The target is the transcription factor Pcc1 from Dimargaritaceae, possibly a single domain of it.

Target sequence: MSDTTTTTSNLPHKLQLAVPFPDAKAATTAAEVLCVDREVSAHQIQTTFATEAHILQVTFAAANLRILRIATNSFFDMLTMVTRTMEAFSLDTTD

Starting minibinder: SPLSISLEISIKADSPEDIEQMKYMVDRFLFELENADEDDEEAIERIERMLKEIQDFLNKISQ

Computed backbone of the complex, before any changes:
């Protein structure tokens, strides 16, 4: 009995995030870190990263709400890690 | 076909605590939205409150 799971590009559940960073270098660095492990299941979710000046724009489009929830949780976890790393280095610099 | 959810979030990347709070609020919101029947008025009211809480939090941290 074959499973007729149809690969689909129908991704109706979308979430957009705008993340202002202290400067454009920080935003670009974060984008590079956050998009390292890019999507291999594009039929279930597509994630788009773009930087405009100091703002990181992230768009998720997912096949269902559970997939959207998992993707956004993972993104927030990674963003927290990036932010704590940047915070730690800022405290460790200058005066 | 269900309507696409469209949520726009602007959150500063200099407060890990605010990011963690946003994660929690979005997680709860999406979970309730996934599990709600469109005919369940009490669930819809909870979801609307959760969305308002997210909007209020975003307004608070943007100041």
């Amino acid at each position: 009995m074959s499973d007729t799971t149809t690969t689909t590009s129908n991704l109706p559940h979308k979430l957009q995030l705008a993340v202002p960073f202290p400067d454009a270098k920080a935003a670009t660095t974060a984008a590079e870190v956050l998009c390292v492990d890019r999507e291999v299941s594009a039929h279930q979710i597509q994630t788009t990263f773009a930087t405009e000046a100091h703002i990181l724009q992230v768009t998720f489009a997912a096949a269902n709400l559970r997939i959207l929830r998992i993707a956004t949780n993972s993104f927030f976890d990674m963003l927290t890690m990036v932010t704590r790393t940047m915070e730690a280095f800022s405290l460790d610099t200058t005066d | 076909s269900p309507l696409s959810i469209s949520l726009e979030i602007s959150i500063k990347a200099d407060s890990p605590e605010d990011i963690e709070q946003m994660k929690y609020m979005v997680d709860r919101f999406l979970f309730e939205l996934e599990n709600a029947d469109e005919d369940d008025e009490e669930a819809i009211e909870r979801i609307e409150r959760m969305l308002k809480e997210i909007q209020d939090f975003l307004n608070k941290i943007s100041q």

All structures and binding outcomes here are computer predictions, not measurements.

## Step 1: Leu7 and Glu34

L7R + E34Q ranks far worse than the starting design, which remains the reference. Binder Leu7 lies against target Leu15 and pairs its backbone with Gln16, while binder Glu34 rests on target Leu65 and Arg66. The variant cannot be placed reliably, so its contacts are unknown. Putting a long, charged arginine into a leucine-to-leucine contact looks like the harsher change, but the two mutations are not separated.

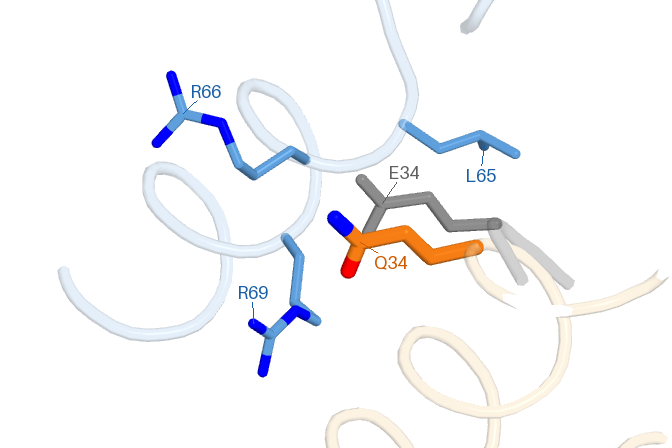
E34Q laid onto the reference pose near target Leu65, Arg66 and Arg69, with the old side chain gray, the new one orange and target residues blue. Dashes in these pictures mark polar contacts in a single prediction; the description keeps to bonds found in a majority of the models.

## Step 2: Ile9 and Phe31

With I9V + F31R, predicted binding is reduced. Binder Val9 keeps isoleucine's contact with target Leu17 and its backbone hydrogen bond to Ala18, but loses the one to Gln16. On the binder helix, Arg31 lies against target Arg69 as Phe31 did, now bringing two positive charges together. Repulsion and looser strand pairing could both contribute.

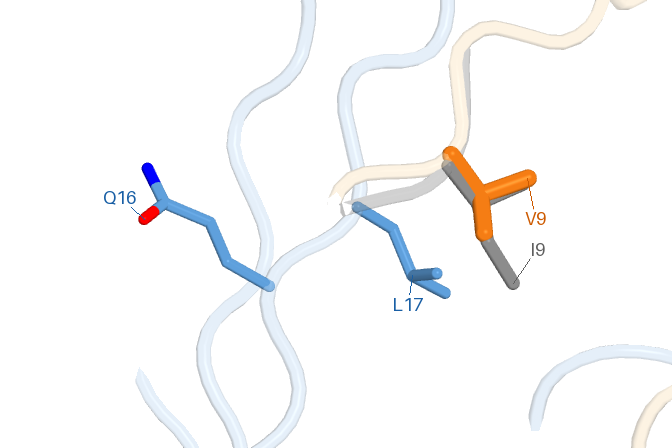
I9V beside target Gln16 and Leu17.

## Step 3: Pro16 and Ile19

P16Q + I19V is computed to be strongly unfavorable. In the reference, binder Pro16 meets target Thr83 and Arg84, and binder Ile19 nestles among target Phe76, Leu79, Thr80 and Thr83. No trustworthy complex emerges for the variant. A smaller side chain at 19 and a flexible, polar one at 16 may unseat the start of the binder helix.

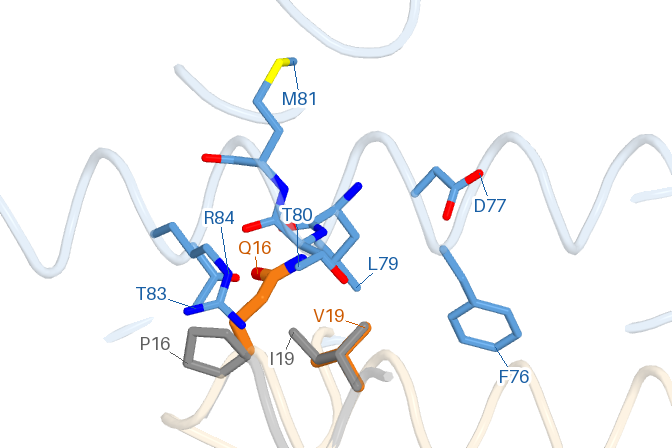
P16Q + I19V laid onto the reference pose, along the target helix around Phe76, Leu79, Thr80, Thr83 and Arg84.

## Step 4: Glu20 and Leu33

E20S + L33M ranks worse. Binder Glu20 contacts target Thr80 and forms a salt bridge with Arg84, whereas the short Ser20 makes no lasting contact. Binder Met33 only grazes target Leu65, where Leu33 sat against it. New contacts from binder Ile5 to target Leu65 and binder Ile9 to target Leu15 apparently do not compensate.

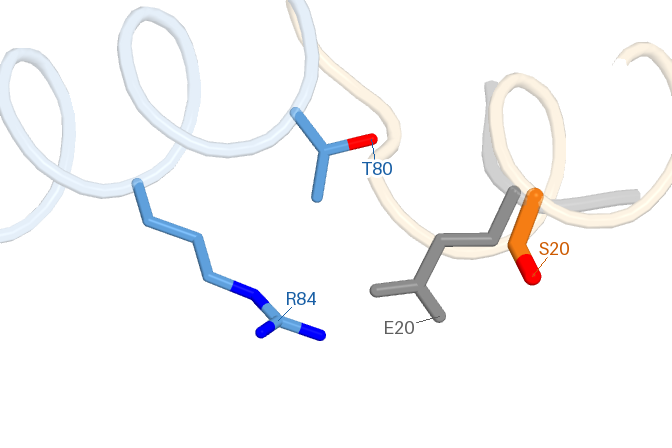
E20S with target Thr80 and Arg84.

## Step 5: Ile9 and Ser10

Predicted binding is reduced by I9V + S10T. Binder Val9 retains the backbone bonds to target Gln16 and Ala18 as well as the Leu17 contact. Binder Thr10 settles against target Ala18 and Pro20, which serine hardly reached. These contacts do not explain the drop, though valine's smaller volume may fill the site less well.

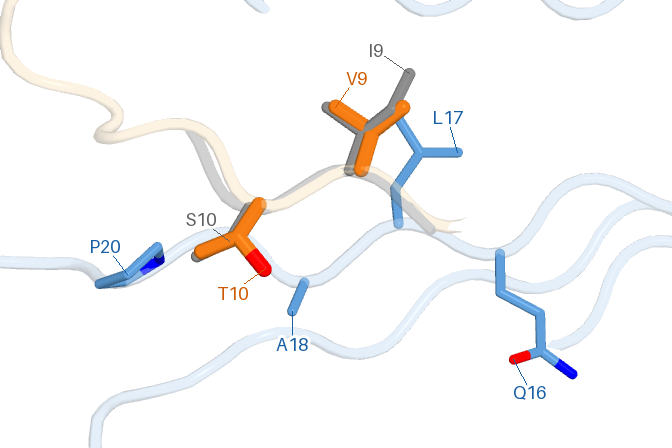
I9V + S10T alongside target Gln16, Leu17, Ala18 and Pro20.

## Step 6: Ile5 and Pro16

I5D + P16E greatly reduces predicted binding. Binder Asp5 keeps the backbone bond to target Lys14 but gives up isoleucine's contact with His13. Binder Glu16 gains a salt bridge to target Arg84, yet sits near the negative Glu87, and binder Glu20 loses its own bridge to that arginine. The new ion pair thus only replaces an old one, while the strand sheds a hydrophobic side chain.

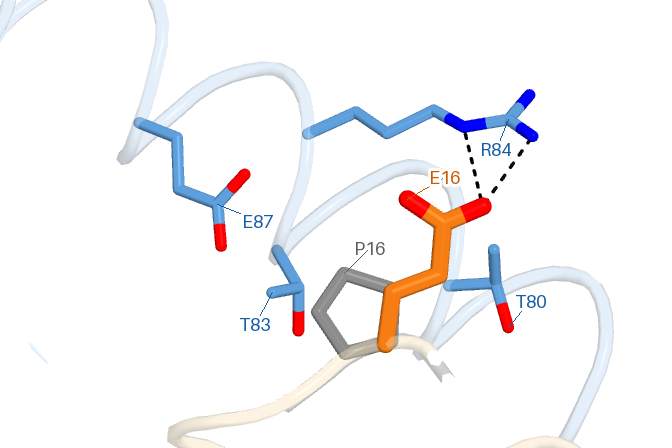
P16E among target Thr80, Thr83, Arg84 and Glu87.

## Step 7: Ile11 and Ile19

The pair I11V + I19N ranks far worse. Binder Ile11 bonds through its backbone to target Ala18, and binder Ile19 covers the patch around target Phe76 and Leu79. The variant's placement is too uncertain to read contacts from. A polar amide on that largely hydrophobic patch is the likelier problem, since burying it without hydrogen-bond partners is costly.

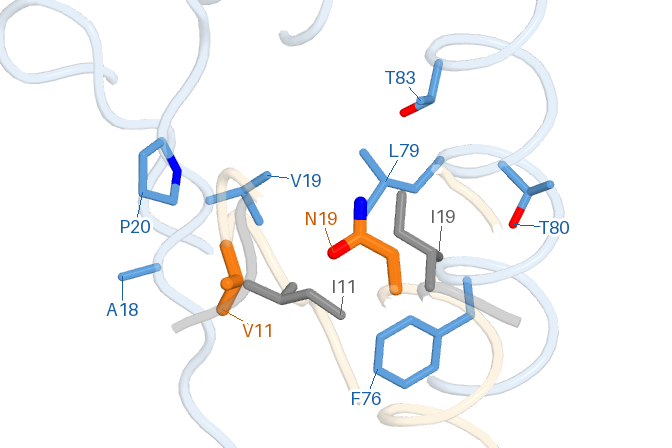
I11V + I19N laid onto the reference pose near target Ala18, Val19, Pro20, Phe76 and Leu79.

## Step 8: Ser4 and Glu8

S4N + E8D leaves predicted binding essentially unchanged, so the starting design stays the reference. Binder Asn4 contacts target Pro12 just as serine did, while the shorter Asp8 nearly loses touch with target Gln16. Binder Ile5 and Ile9 pick up target Leu65 and Leu15, respectively. Both polar swaps appear tolerated, unless their effects cancel.

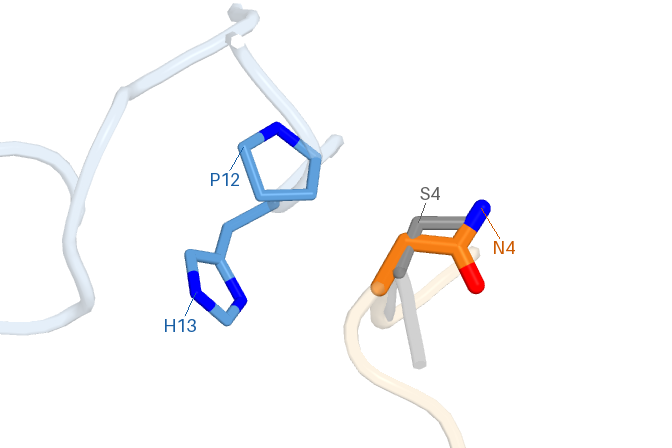
S4N next to target Pro12 and His13.

## Step 9: Glu8 and Ile9

E8N + I9V is computed to be highly unfavorable. Binder Asn8 leaves target Gln16 and only brushes Ala18, and binder Val9 loses its backbone bond to Gln16. Farther away, binder Pro16 and Glu20 both let go of target Arg84. This suggests that disturbing the strand can shift the helix too.

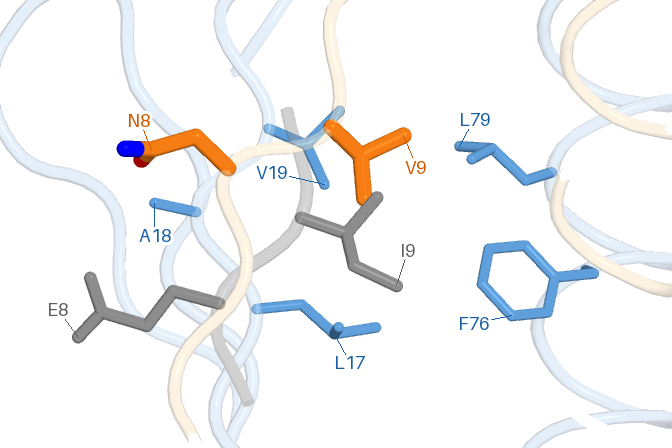
E8N + I9V, with the old binder laid onto the new pose, near target Leu17, Ala18, Val19, Phe76 and Leu79.

## Step 10: Ile5 and Ser15

With I5V + S15K, predicted binding is improved, and this variant becomes the reference. Binder Val5 keeps the contacts with target His13 and Lys14, adds a backbone hydrogen bond to His13 and reaches Leu65. Binder Lys15 has no consistent partner, where serine skimmed target Thr83.

Elsewhere, binder Ile9 gains target Leu15 and binder Glu34 forms a salt bridge with target Arg69, although binder Ile19 loses target Thr83. The contacts point to valine seating the strand better, but a contribution from Lys15 cannot be excluded.

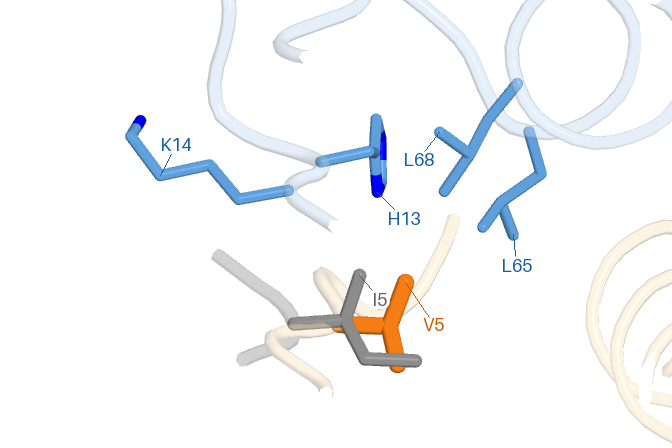
I5V with target His13, Lys14, Leu65 and Leu68.

## Step 11: Lys12 and Asp14

K12P + D14G ranks worse than the new reference. Binder Pro12 loses lysine's faint contact with target Val19 and Pro20, and binder Gly14 only skims target Thr83 and Glu87. Binder Ala13 loses its hydrogen bond to target Thr83, and binder Val5 comes away from target His13. Proline restricts a backbone and glycine loosens it, so a reshaped loop may be tugging on the strand.

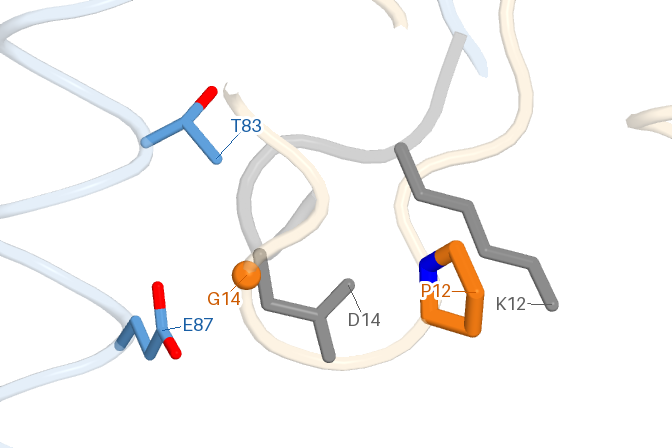
K12P + D14G, with the old binder laid onto the new pose, near target Thr83 and Glu87.

## Step 12: Ile9 and Lys12

Predicted binding is sharply reduced for I9V + K12P. Binder Val9 holds target Leu17 and Ala18 but loses Leu15 and the backbone bond to Gln16. Binder Pro12 makes only glancing contact with target Pro20, and binder Val5 releases target His13 and Leu65. Every variant carrying I9V has ranked lower, which implicates the smaller side chain, although it never appears alone.

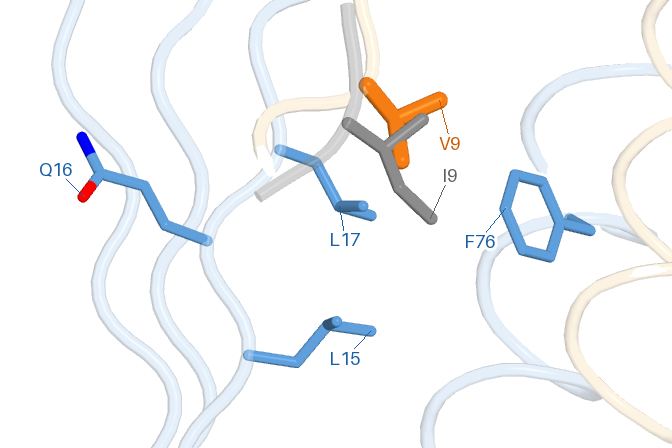
I9V among target Leu15, Gln16, Leu17 and Phe76.

## Step 13: Ser4 and Ile11

S4D + I11V ranks better, and both mutations join I5V + S15K in the reference. Binder Asp4 still touches target Pro12, and binder Val11 keeps the backbone bond to target Ala18, which binder Ser10 now also lies against. Meanwhile, binder Ala13 and Pro16 lose contacts with target Thr83, and binder Glu20 with target Thr80.

The contacts do not clearly account for the gain. Valine's acceptance here does support the reading that I19N was the main trouble in step 7.

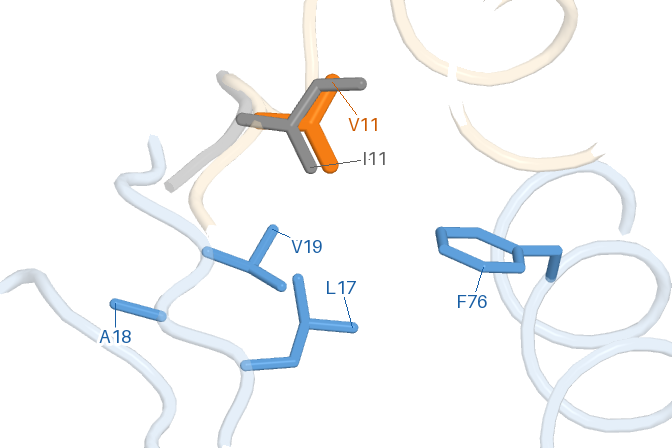
I11V near target Leu17, Ala18, Val19 and Phe76.

## Step 14: Val5 and Ser6

V5I + S6A is computed to be very unfavorable. Binder Ile5 loses valine's hydrogen bonds to target His13 and Lys14 and its contact with Leu65. Binder Ala6, like serine, scarcely meets target Lys14. The neighbors loosen too, with binder Asp4 leaving target Pro12 and binder Leu7 losing its backbone bond to target Lys14. Isoleucine paired with Lys14 in the starting design, so S6A or the changed background may share responsibility.

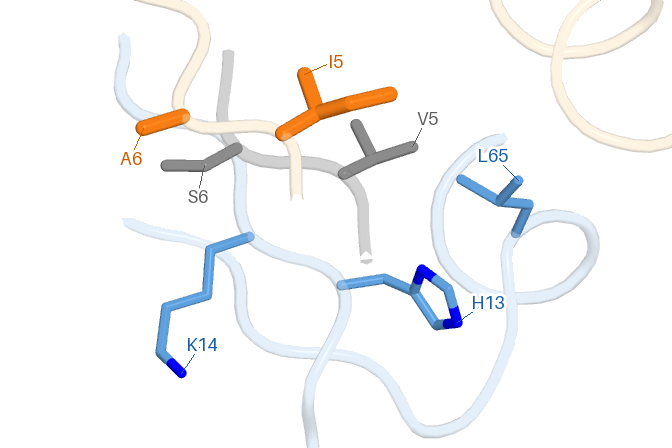
V5I + S6A beside target His13, Lys14 and Leu65.

## Step 15: Ile9 and Asp27

After I9L + D27N, predicted binding is about the same, and the reference is kept. Binder Leu9 preserves the backbone pairing and the contact with target Leu15, but not Leu17. Binder Asn27 stays against target Arg69 while losing aspartate's salt bridge to it and the hydrogen bond to Asn73. Those polar links may be worth less than they look, unless leucine offsets their loss.

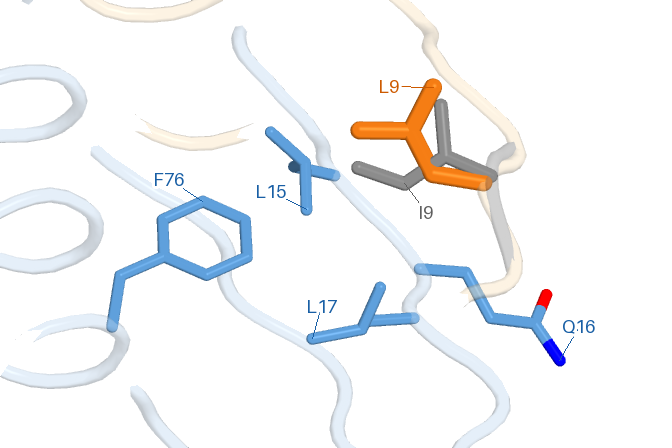
I9L with target Leu15, Gln16, Leu17 and Phe76.

## Step 16: Ile9 and Ala13

I9L + A13V ranks far worse. Binder Leu9 now contacts target Val19 in place of Leu15 and Leu17, and loses the Gln16 backbone bond. Binder Val13 touches target Phe21 and Thr83 but lacks alanine's backbone bond to Pro20, and binder Asp4 and Val5 also lose contacts. Since I9L was tolerated in step 15, the added bulk at 13, alone or together with leucine, probably displaces the strand.

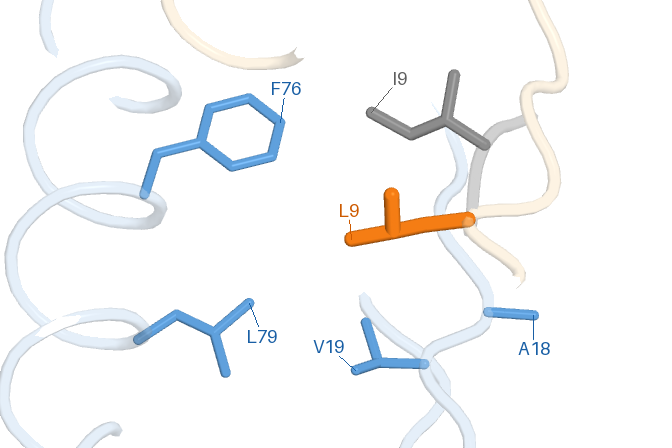
I9L, with the old binder laid onto the new pose, near target Ala18, Val19, Phe76 and Leu79.

## What Pcc1 wants from a binder

The best design comes from step 13 and carries S4D + I5V + I11V + S15K. It ranks better than the start, and its interface is predicted with confidence.

Final sequence: SPLDVSLEISVKADKPEDIEQMKYMVDRFLFELENADEDDEEAIERIERMLKEIQDFLNKISQ

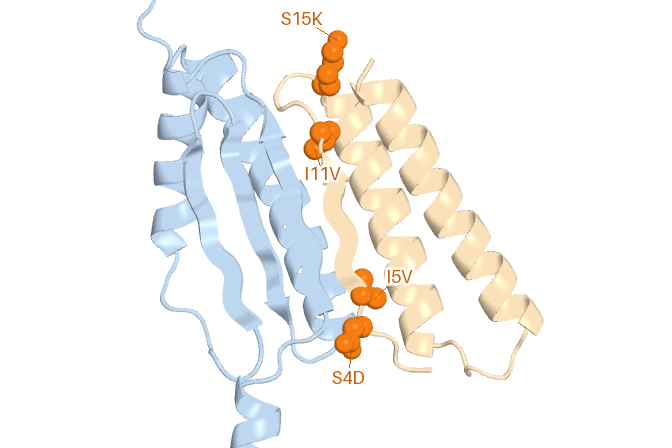
The final complex, with the target pale blue, the binder pale orange and side chains that differ from the start as orange spheres.

The predictions favor a binder whose residues 5 to 13 pair through the backbone with target Lys14, Gln16, Ala18 and Pro20. The preferred side chains are hydrophobic and closely sized: binder Val5 against target Leu65, binder Leu7 against target Leu15, and binder Ile9 across target Leu15 and Leu17. Valine fits at binder position 11 and a small alanine at 13, while position 4 accepts serine, asparagine or aspartate.

On the binder helix, the predictions favor keeping Ile19 on target Leu79 and Leu33 on target Leu65, along with Pro16 and Glu20. Binder Met22 and Leu30 cover target Phe76 and Leu68, and binder Lys23 pairs with target Asp77, though none of these is varied. Binder Asp27 and Glu34 complement target Arg69 and Arg66, but the Asp27 salt bridge appears dispensable.

The predictions disfavor charge at binder positions 5 and 7, valine at 9, a smaller or polar residue at 19, proline at 12, extra bulk at 13 and a positive charge facing target Arg69. Because all mutations come in pairs, each of these single-position preferences is an inference.